User: How does a nanobody hold a patch made mostly of greasy side chains and prolines? The target is an MD-2-related lipid-recognition domain-containing protein from rosids.

Target sequence: MDFPKLNILLCLSIFLLSSFRAHAKVEFDYCDKKANYDVKVSAVEISPEPVVSGKPATFKIKASSGQAISGGKLVIAVSYLGIPVRTENHDFCEEVSSCPVASGDFVISHTQTLPSFTPPGSYTLKMTLKDNKNELLTCIKFSFKIQFGSMVSDA

Starting nanobody: QVQLQESGGGLVQAGDSLRLSCAASGRTLILYIMGWFRQAPGKEREFVAGIHWLVGITHYADFVKGRFTISRDNVKNTVYLQMNSLKPEDTAVYYCAAGDLLLDELTSSSFPYWGQGTQVTVSS

The predicted pose of the binder on its target:
């Protein structure tokens, strides 16, 4: 979050509230806090926040690697109220701007349209990245909120 | 994997109330949306009401207009449809259904598990 000045709080508060409807940074944890993952994650961003059922949502994971990544699998596991509800497998190279990914900084970006009747509430996502040799590169988990869209019937 | 059995149908007069029950057995219900559908003679099967078992959130077809209420009993593993102010056009076979909580549409094709149906007849 990059704001020009802290000493103009009144004006900035109005702008900040208006400006942040589309994107939010999300706190995340590594799956194993003792592990030395080859891929380091620096930020998780979700757009929109909250996520709207039946409409596209984009998840961006800002990361870095000490070595090139020629390919792999991105495994997405989703839980609702602690109960596993979905696991998806994605090709890593389809989730980044280009492959191979050179050593240094890169972004994993995935856009998904959730089913229209996905119940609202807090969800936990676990993202596991493995290389072409099925070796673990990183694993993070974070939570996000889902709400119904305006087109969904309510009671 | 999930077995559903409806009960509570019958012949009633316009303006009466009736309560349908759907006993569910098999796998854990907490991962399902439970639904009531109906099929009148010569018509397609249509969604009436649904409930997310875990969180209790409900959905109703527009024609319900507050006349019907869906609910569940976690102890009895049963879903209910309370039908008030019944009209002759509510005459149909009523079906209980269960589907994955991550479904896209409240249509019959989205629900893999079905009961056998119970007849509701509303006379004028």

Advisor: It has to fit nonpolar surfaces together without stranding polar groups away from water. The site includes the target's Y80 to R86, on a strand and a loop, plus loop residues P115 to P120 and F148. Numbering is sequential along each chain, with no antibody scheme. Every structure and binding outcome here is computed, and none is measured.

User: The binder's H59, in CDR2, rests against target F117 and F148. How would you characterise predicted binding with H59W?

Advisor: Impaired. No reliable pose emerges, so the cause is uncertain, but the indole may be too bulky here. The starting design remains the parent sequence.

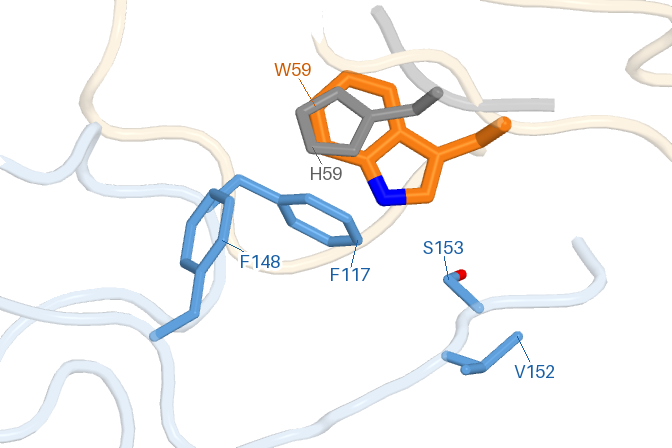
H59W with target F117 and F148; in close-ups the old side chain is gray, the new one orange and target residues blue. Dashes in these pictures mark polar contacts in a single prediction; a bond that most other predictions lack is treated as absent in the text.

User: Binder L54 contacts target Y80, L81 and I83, while in CDR3, D104 meets target P115 and E105 grazes F117. Is L54M/D104I/E105V predicted to bind more strongly or more weakly?

Advisor: Much more weakly, with no dependable pose. Losing two charges and reshaping a hydrophobic contact could each matter, and their effects cannot be separated.

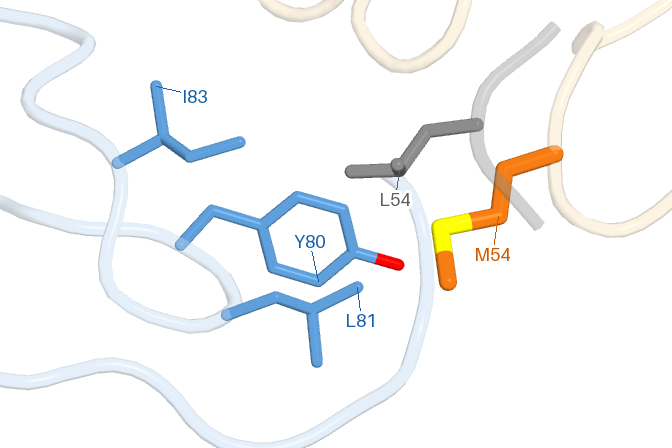
L54M with target Y80, L81 and I83.

User: Would D104H alone, at that contact with target P115, be expected to tighten or loosen the grip?

Advisor: Loosen it. The histidine only brushes target R86, Q112, P115 and F117, and binder L102 loses target T118. The ring seems to fit less well than the short aspartate.

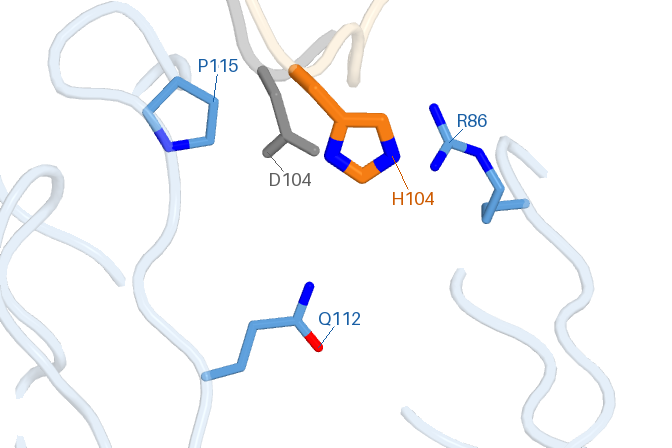
D104H with target R86, Q112 and P115, the old binder laid onto the new pose.

User: Binder H52, in CDR2, lies against target P119. What is the predicted outcome of H52Y?

Advisor: Greatly improved binding. Tyrosine keeps P119, reaches target F148 and hydrogen-bonds to the backbone of target F117. Binder D104 also gains a hydrogen bond to the target's S116 backbone. The longer side chain probably bridges to a polar partner while covering nonpolar surface. This candidate becomes the parent sequence.

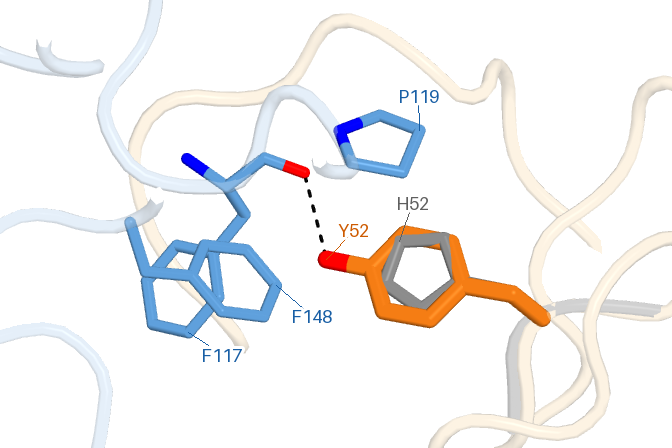
H52Y with target F117, P119 and F148.

User: Binder L31, in CDR1, covers target I83 and V85. Is predicted binding stronger or weaker with L31G?

Advisor: Neither; about equal. Glycine scarcely reaches I83, and binder L54 loses target Y80 and I83. These contacts appear dispensable here, but the replacement is not kept.

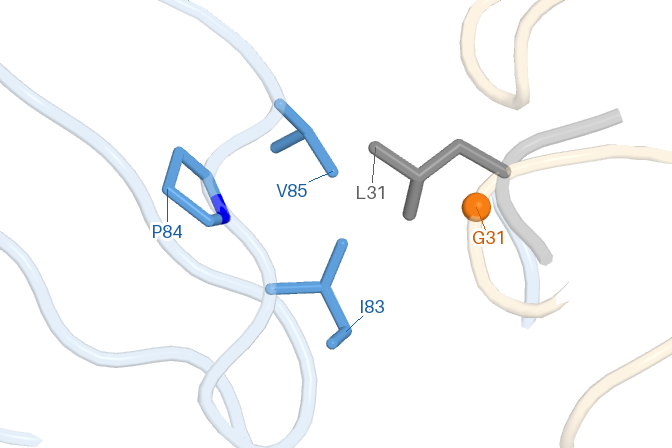
L31G with target I83, P84 and V85.

User: Binder Y52 bonds to the target's F117 backbone and contacts P119 and F148. Should Y52F tighten or loosen the modelled grip?

Advisor: Loosen it greatly. Phenylalanine sits against F117 and P119, but the hydrogen bond and the F148 contact disappear. Only the hydroxyl is removed, which suggests that it anchors the ring.

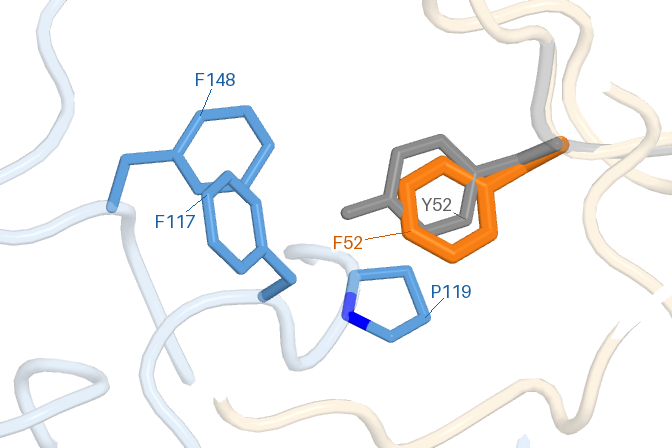
Y52F with target F117, P119 and F148.

User: Binder I30 touches target I83, L102 meets target R86 and T118, and D104 contacts target P115 and bonds to S116. Characterise the prediction for I30F/L102R/D104L.

Advisor: Severely impaired binding, without a trustworthy pose. Arginine might repel target R86, and leucine lacks aspartate's hydrogen-bonding side chain, but no single replacement can be blamed.

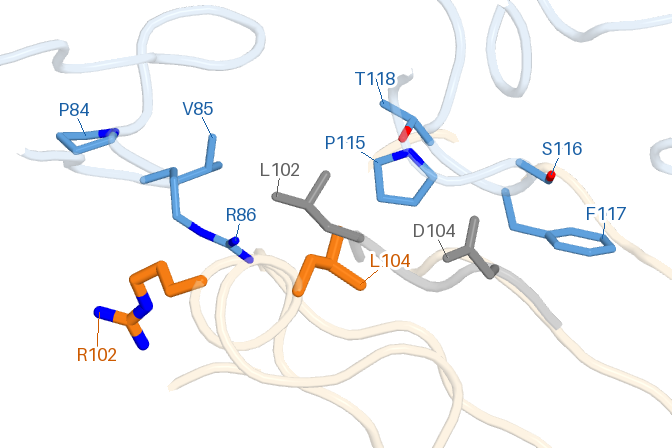
D104L and L102R with target R86, P115, S116 and T118, the variant laid onto the earlier design's pose.

User: Binder L31 and L54 both meet target I83 and its neighbours, and binder L103 forms a backbone-to-backbone hydrogen bond with target F117. Stronger or weaker predicted binding for L31T/L54F/L103Y?

Advisor: Far weaker, and no pose is convincing. A backbone bond needs no particular side chain, but the added rings could crowd the interface. The contacts cannot settle that.

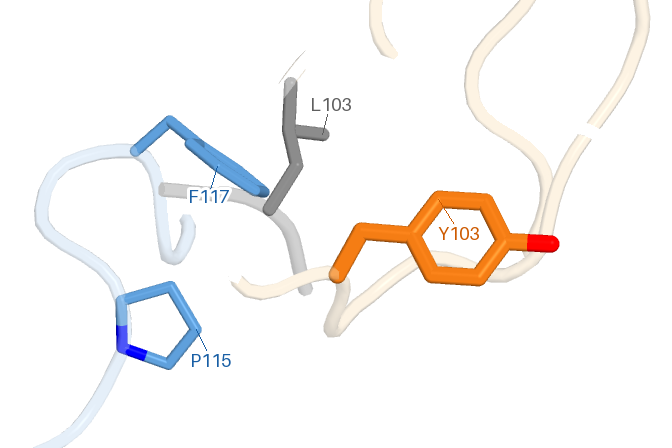
L103Y with target P115 and F117.

User: Would I30S, where the binder's CDR1 leans on target I83, tighten or loosen the predicted hold?

Advisor: Neither, likely. Serine only skims I83, so that hydrophobic contact seems to contribute little. The parent sequence still carries H52Y alone.

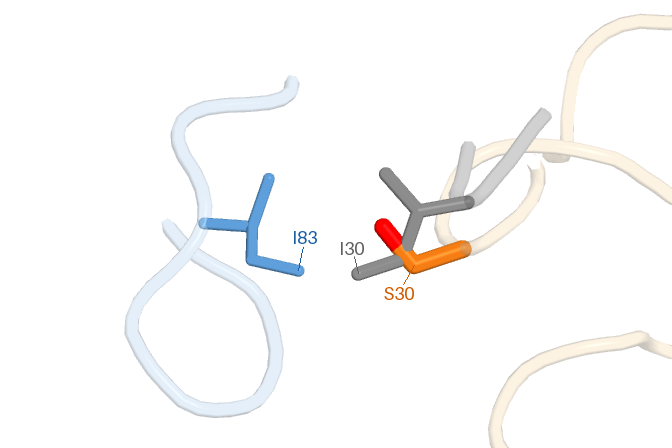
I30S with target I83.

User: Binder Y52 bonds to target F117, L101 contacts target Y80 and P119, and L102 meets target R86 and T118. How does Y52F/L101R/L102A fare in the predictions?

Advisor: Binding is badly impaired, with no credible pose. Y52F is already costly alone, so this says little about the charge at 101 or the shorter side chain at 102.

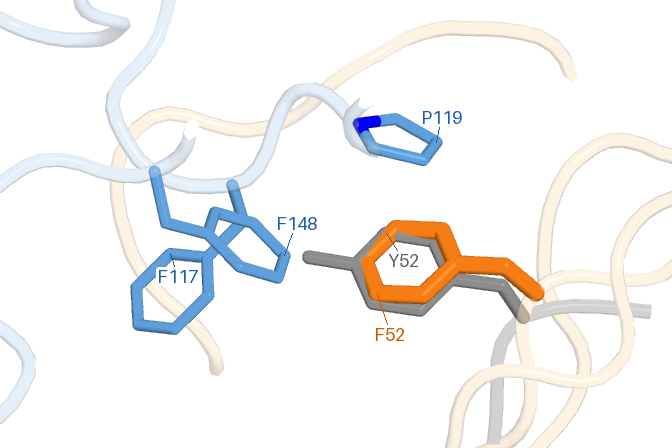
Y52F with target F117, P119 and F148.

User: Binder I30 touches target I83, L101 sits against target Y80 and P119, and binder P112 makes no lasting contact. Is I30S/L101I/P112D predicted to be stronger or weaker?

Advisor: Stronger. S30 grazes I83, I101 keeps both partners, and D112 has no steady contact either. Binder L102 gains target V85. Since I30S alone is neutral, the benefit plausibly comes from 101, 112 or the combination. All three enter the parent sequence.

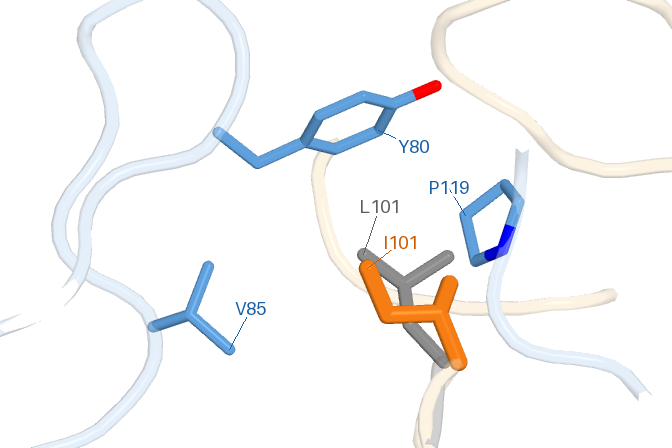
L101I with target Y80, V85 and P119.

User: Binder Y52 bonds to target F117, L106 rests on that same residue, and L102 spans target V85, R86 and T118. Would Y52W/L102P/L106Y tighten or loosen the modelled grip?

Advisor: Loosen it sharply, leaving no reliable pose. Tryptophan lacks the hydroxyl, proline constrains the backbone and tyrosine adds bulk at 106; any of these could be responsible.

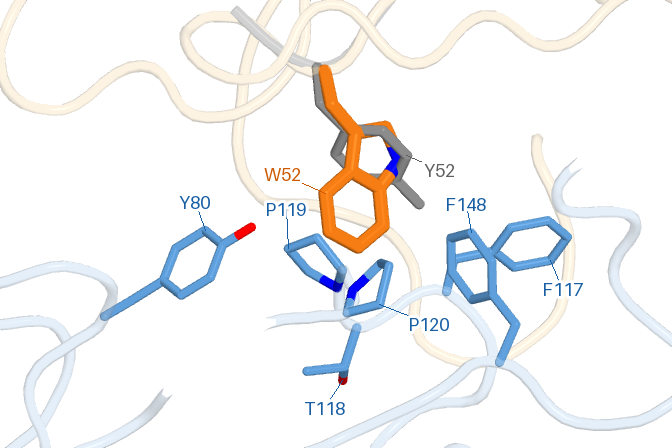
Y52W with target F117, P119 and F148, the variant laid onto the earlier design's pose.

User: Binder H59 contacts target F117 and F148, L102 covers target V85, R86 and T118, and D104 holds target P115 and S116. Characterise the predicted binding of H59M/L102I/D104Q.

Advisor: Impaired. M59 keeps only F117, I102 adds P115, and Q104 brushes target L114 through F117 without the S116 hydrogen bond. Binder L31 also loses target V85, and L103 its packing against F117. Those losses may outweigh the new contact, though no replacement is isolated.

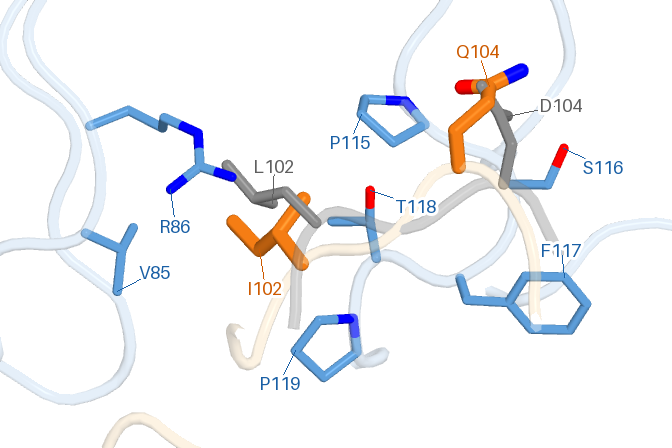
L102I and D104Q with target V85, R86, P115, S116 and T118.

User: Binder S30 skims target I83, L54 contacts target Y80, L81 and I83, and L106 meets target F117. Is the prediction for S30R/L54Y/L106Y stronger or weaker binding?

Advisor: Much weaker, with no dependable pose. All three side chains grow, so crowding is possible but unproven.

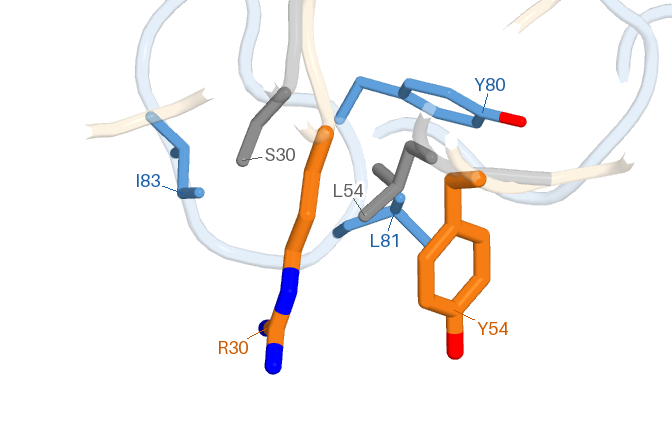
L54Y and S30R with target Y80, L81 and I83.

User: Binder L31 still covers target I83 and V85. Is L31A expected to tighten or loosen the hold?

Advisor: Probably neither. Alanine lightly touches target I83, P84 and V85. Binder S30 settles against I83, and I101 gains V85 as L102 loses it, so neighbours may compensate. The parent sequence keeps leucine.

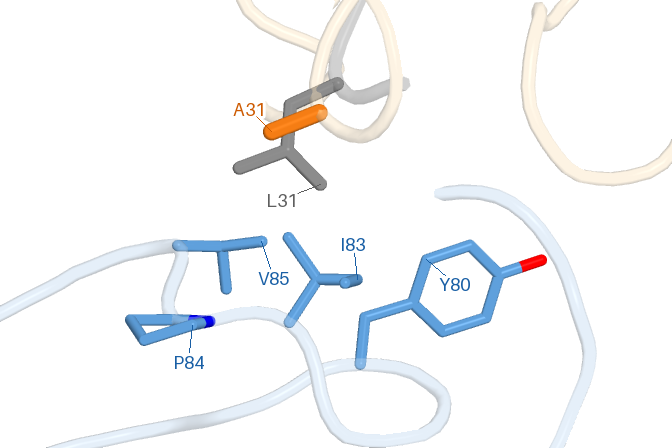
L31A with target I83, P84 and V85.

User: Binder I101 lies against target Y80 and P119. What is the predicted outcome of the reversal I101L?

Advisor: Impaired binding. Leucine keeps both partners, but binder L31 and L102 lose target V85. This isolates a benefit of isoleucine, whose branching near the backbone may help position the surrounding residues. I101 stays.

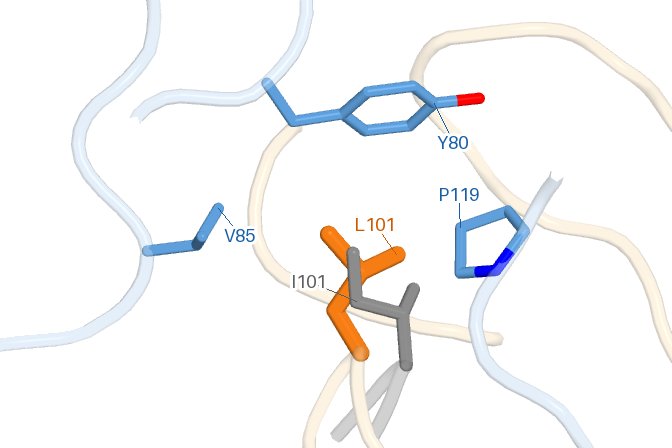
I101L with target Y80, V85 and P119.

User: Which design is best overall, and what does this target want?

Advisor: The best carries I30S/H52Y/L101I/P112D. It has a confidently modelled interface and is predicted to bind far better than the start.

Its sequence: QVQLQESGGGLVQAGDSLRLSCAASGRTLSLYIMGWFRQAPGKEREFVAGIYWLVGITHYADFVKGRFTISRDNVKNTVYLQMNSLKPEDTAVYYCAAGDILLDELTSSSFDYWGQGTQVTVSS

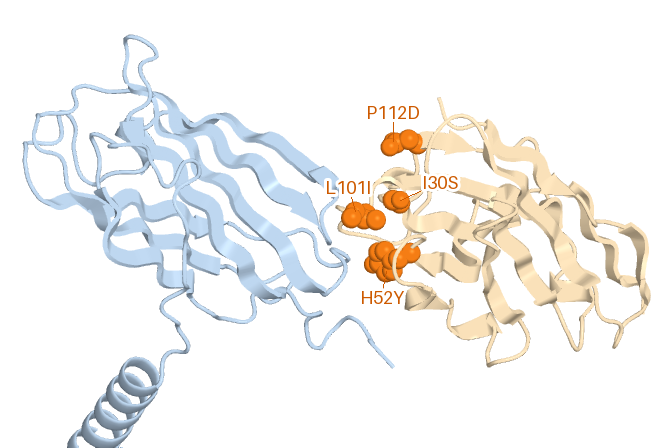
The whole final complex, target pale blue and binder pale orange, with side chains that differ from the start as orange spheres.

The predictions favor a hydrophobic interface secured by hydrogen bonds to the target's backbone. On the binder, the clearest preferences are tyrosine at 52, bonding to target F117, and isoleucine at 101, against target Y80 and P119. They also favor keeping the short aspartate at 104, bonded to target S116, and histidine at 59, beside target F117 and F148.

Binder L54, I57, L102, L103 and L106 supply further aliphatic packing, and L103 adds a backbone bond, though none is varied alone. Positions 30 and 31 tolerate small residues, and the contribution of D112 is unresolved.

The predictions argue against removing the hydroxyl at 52, or placing tryptophan at 59 or histidine at 104. On the weaker evidence of combined replacements, they also discourage larger aromatics at 54, 103 and 106, and arginine at 101 or 102.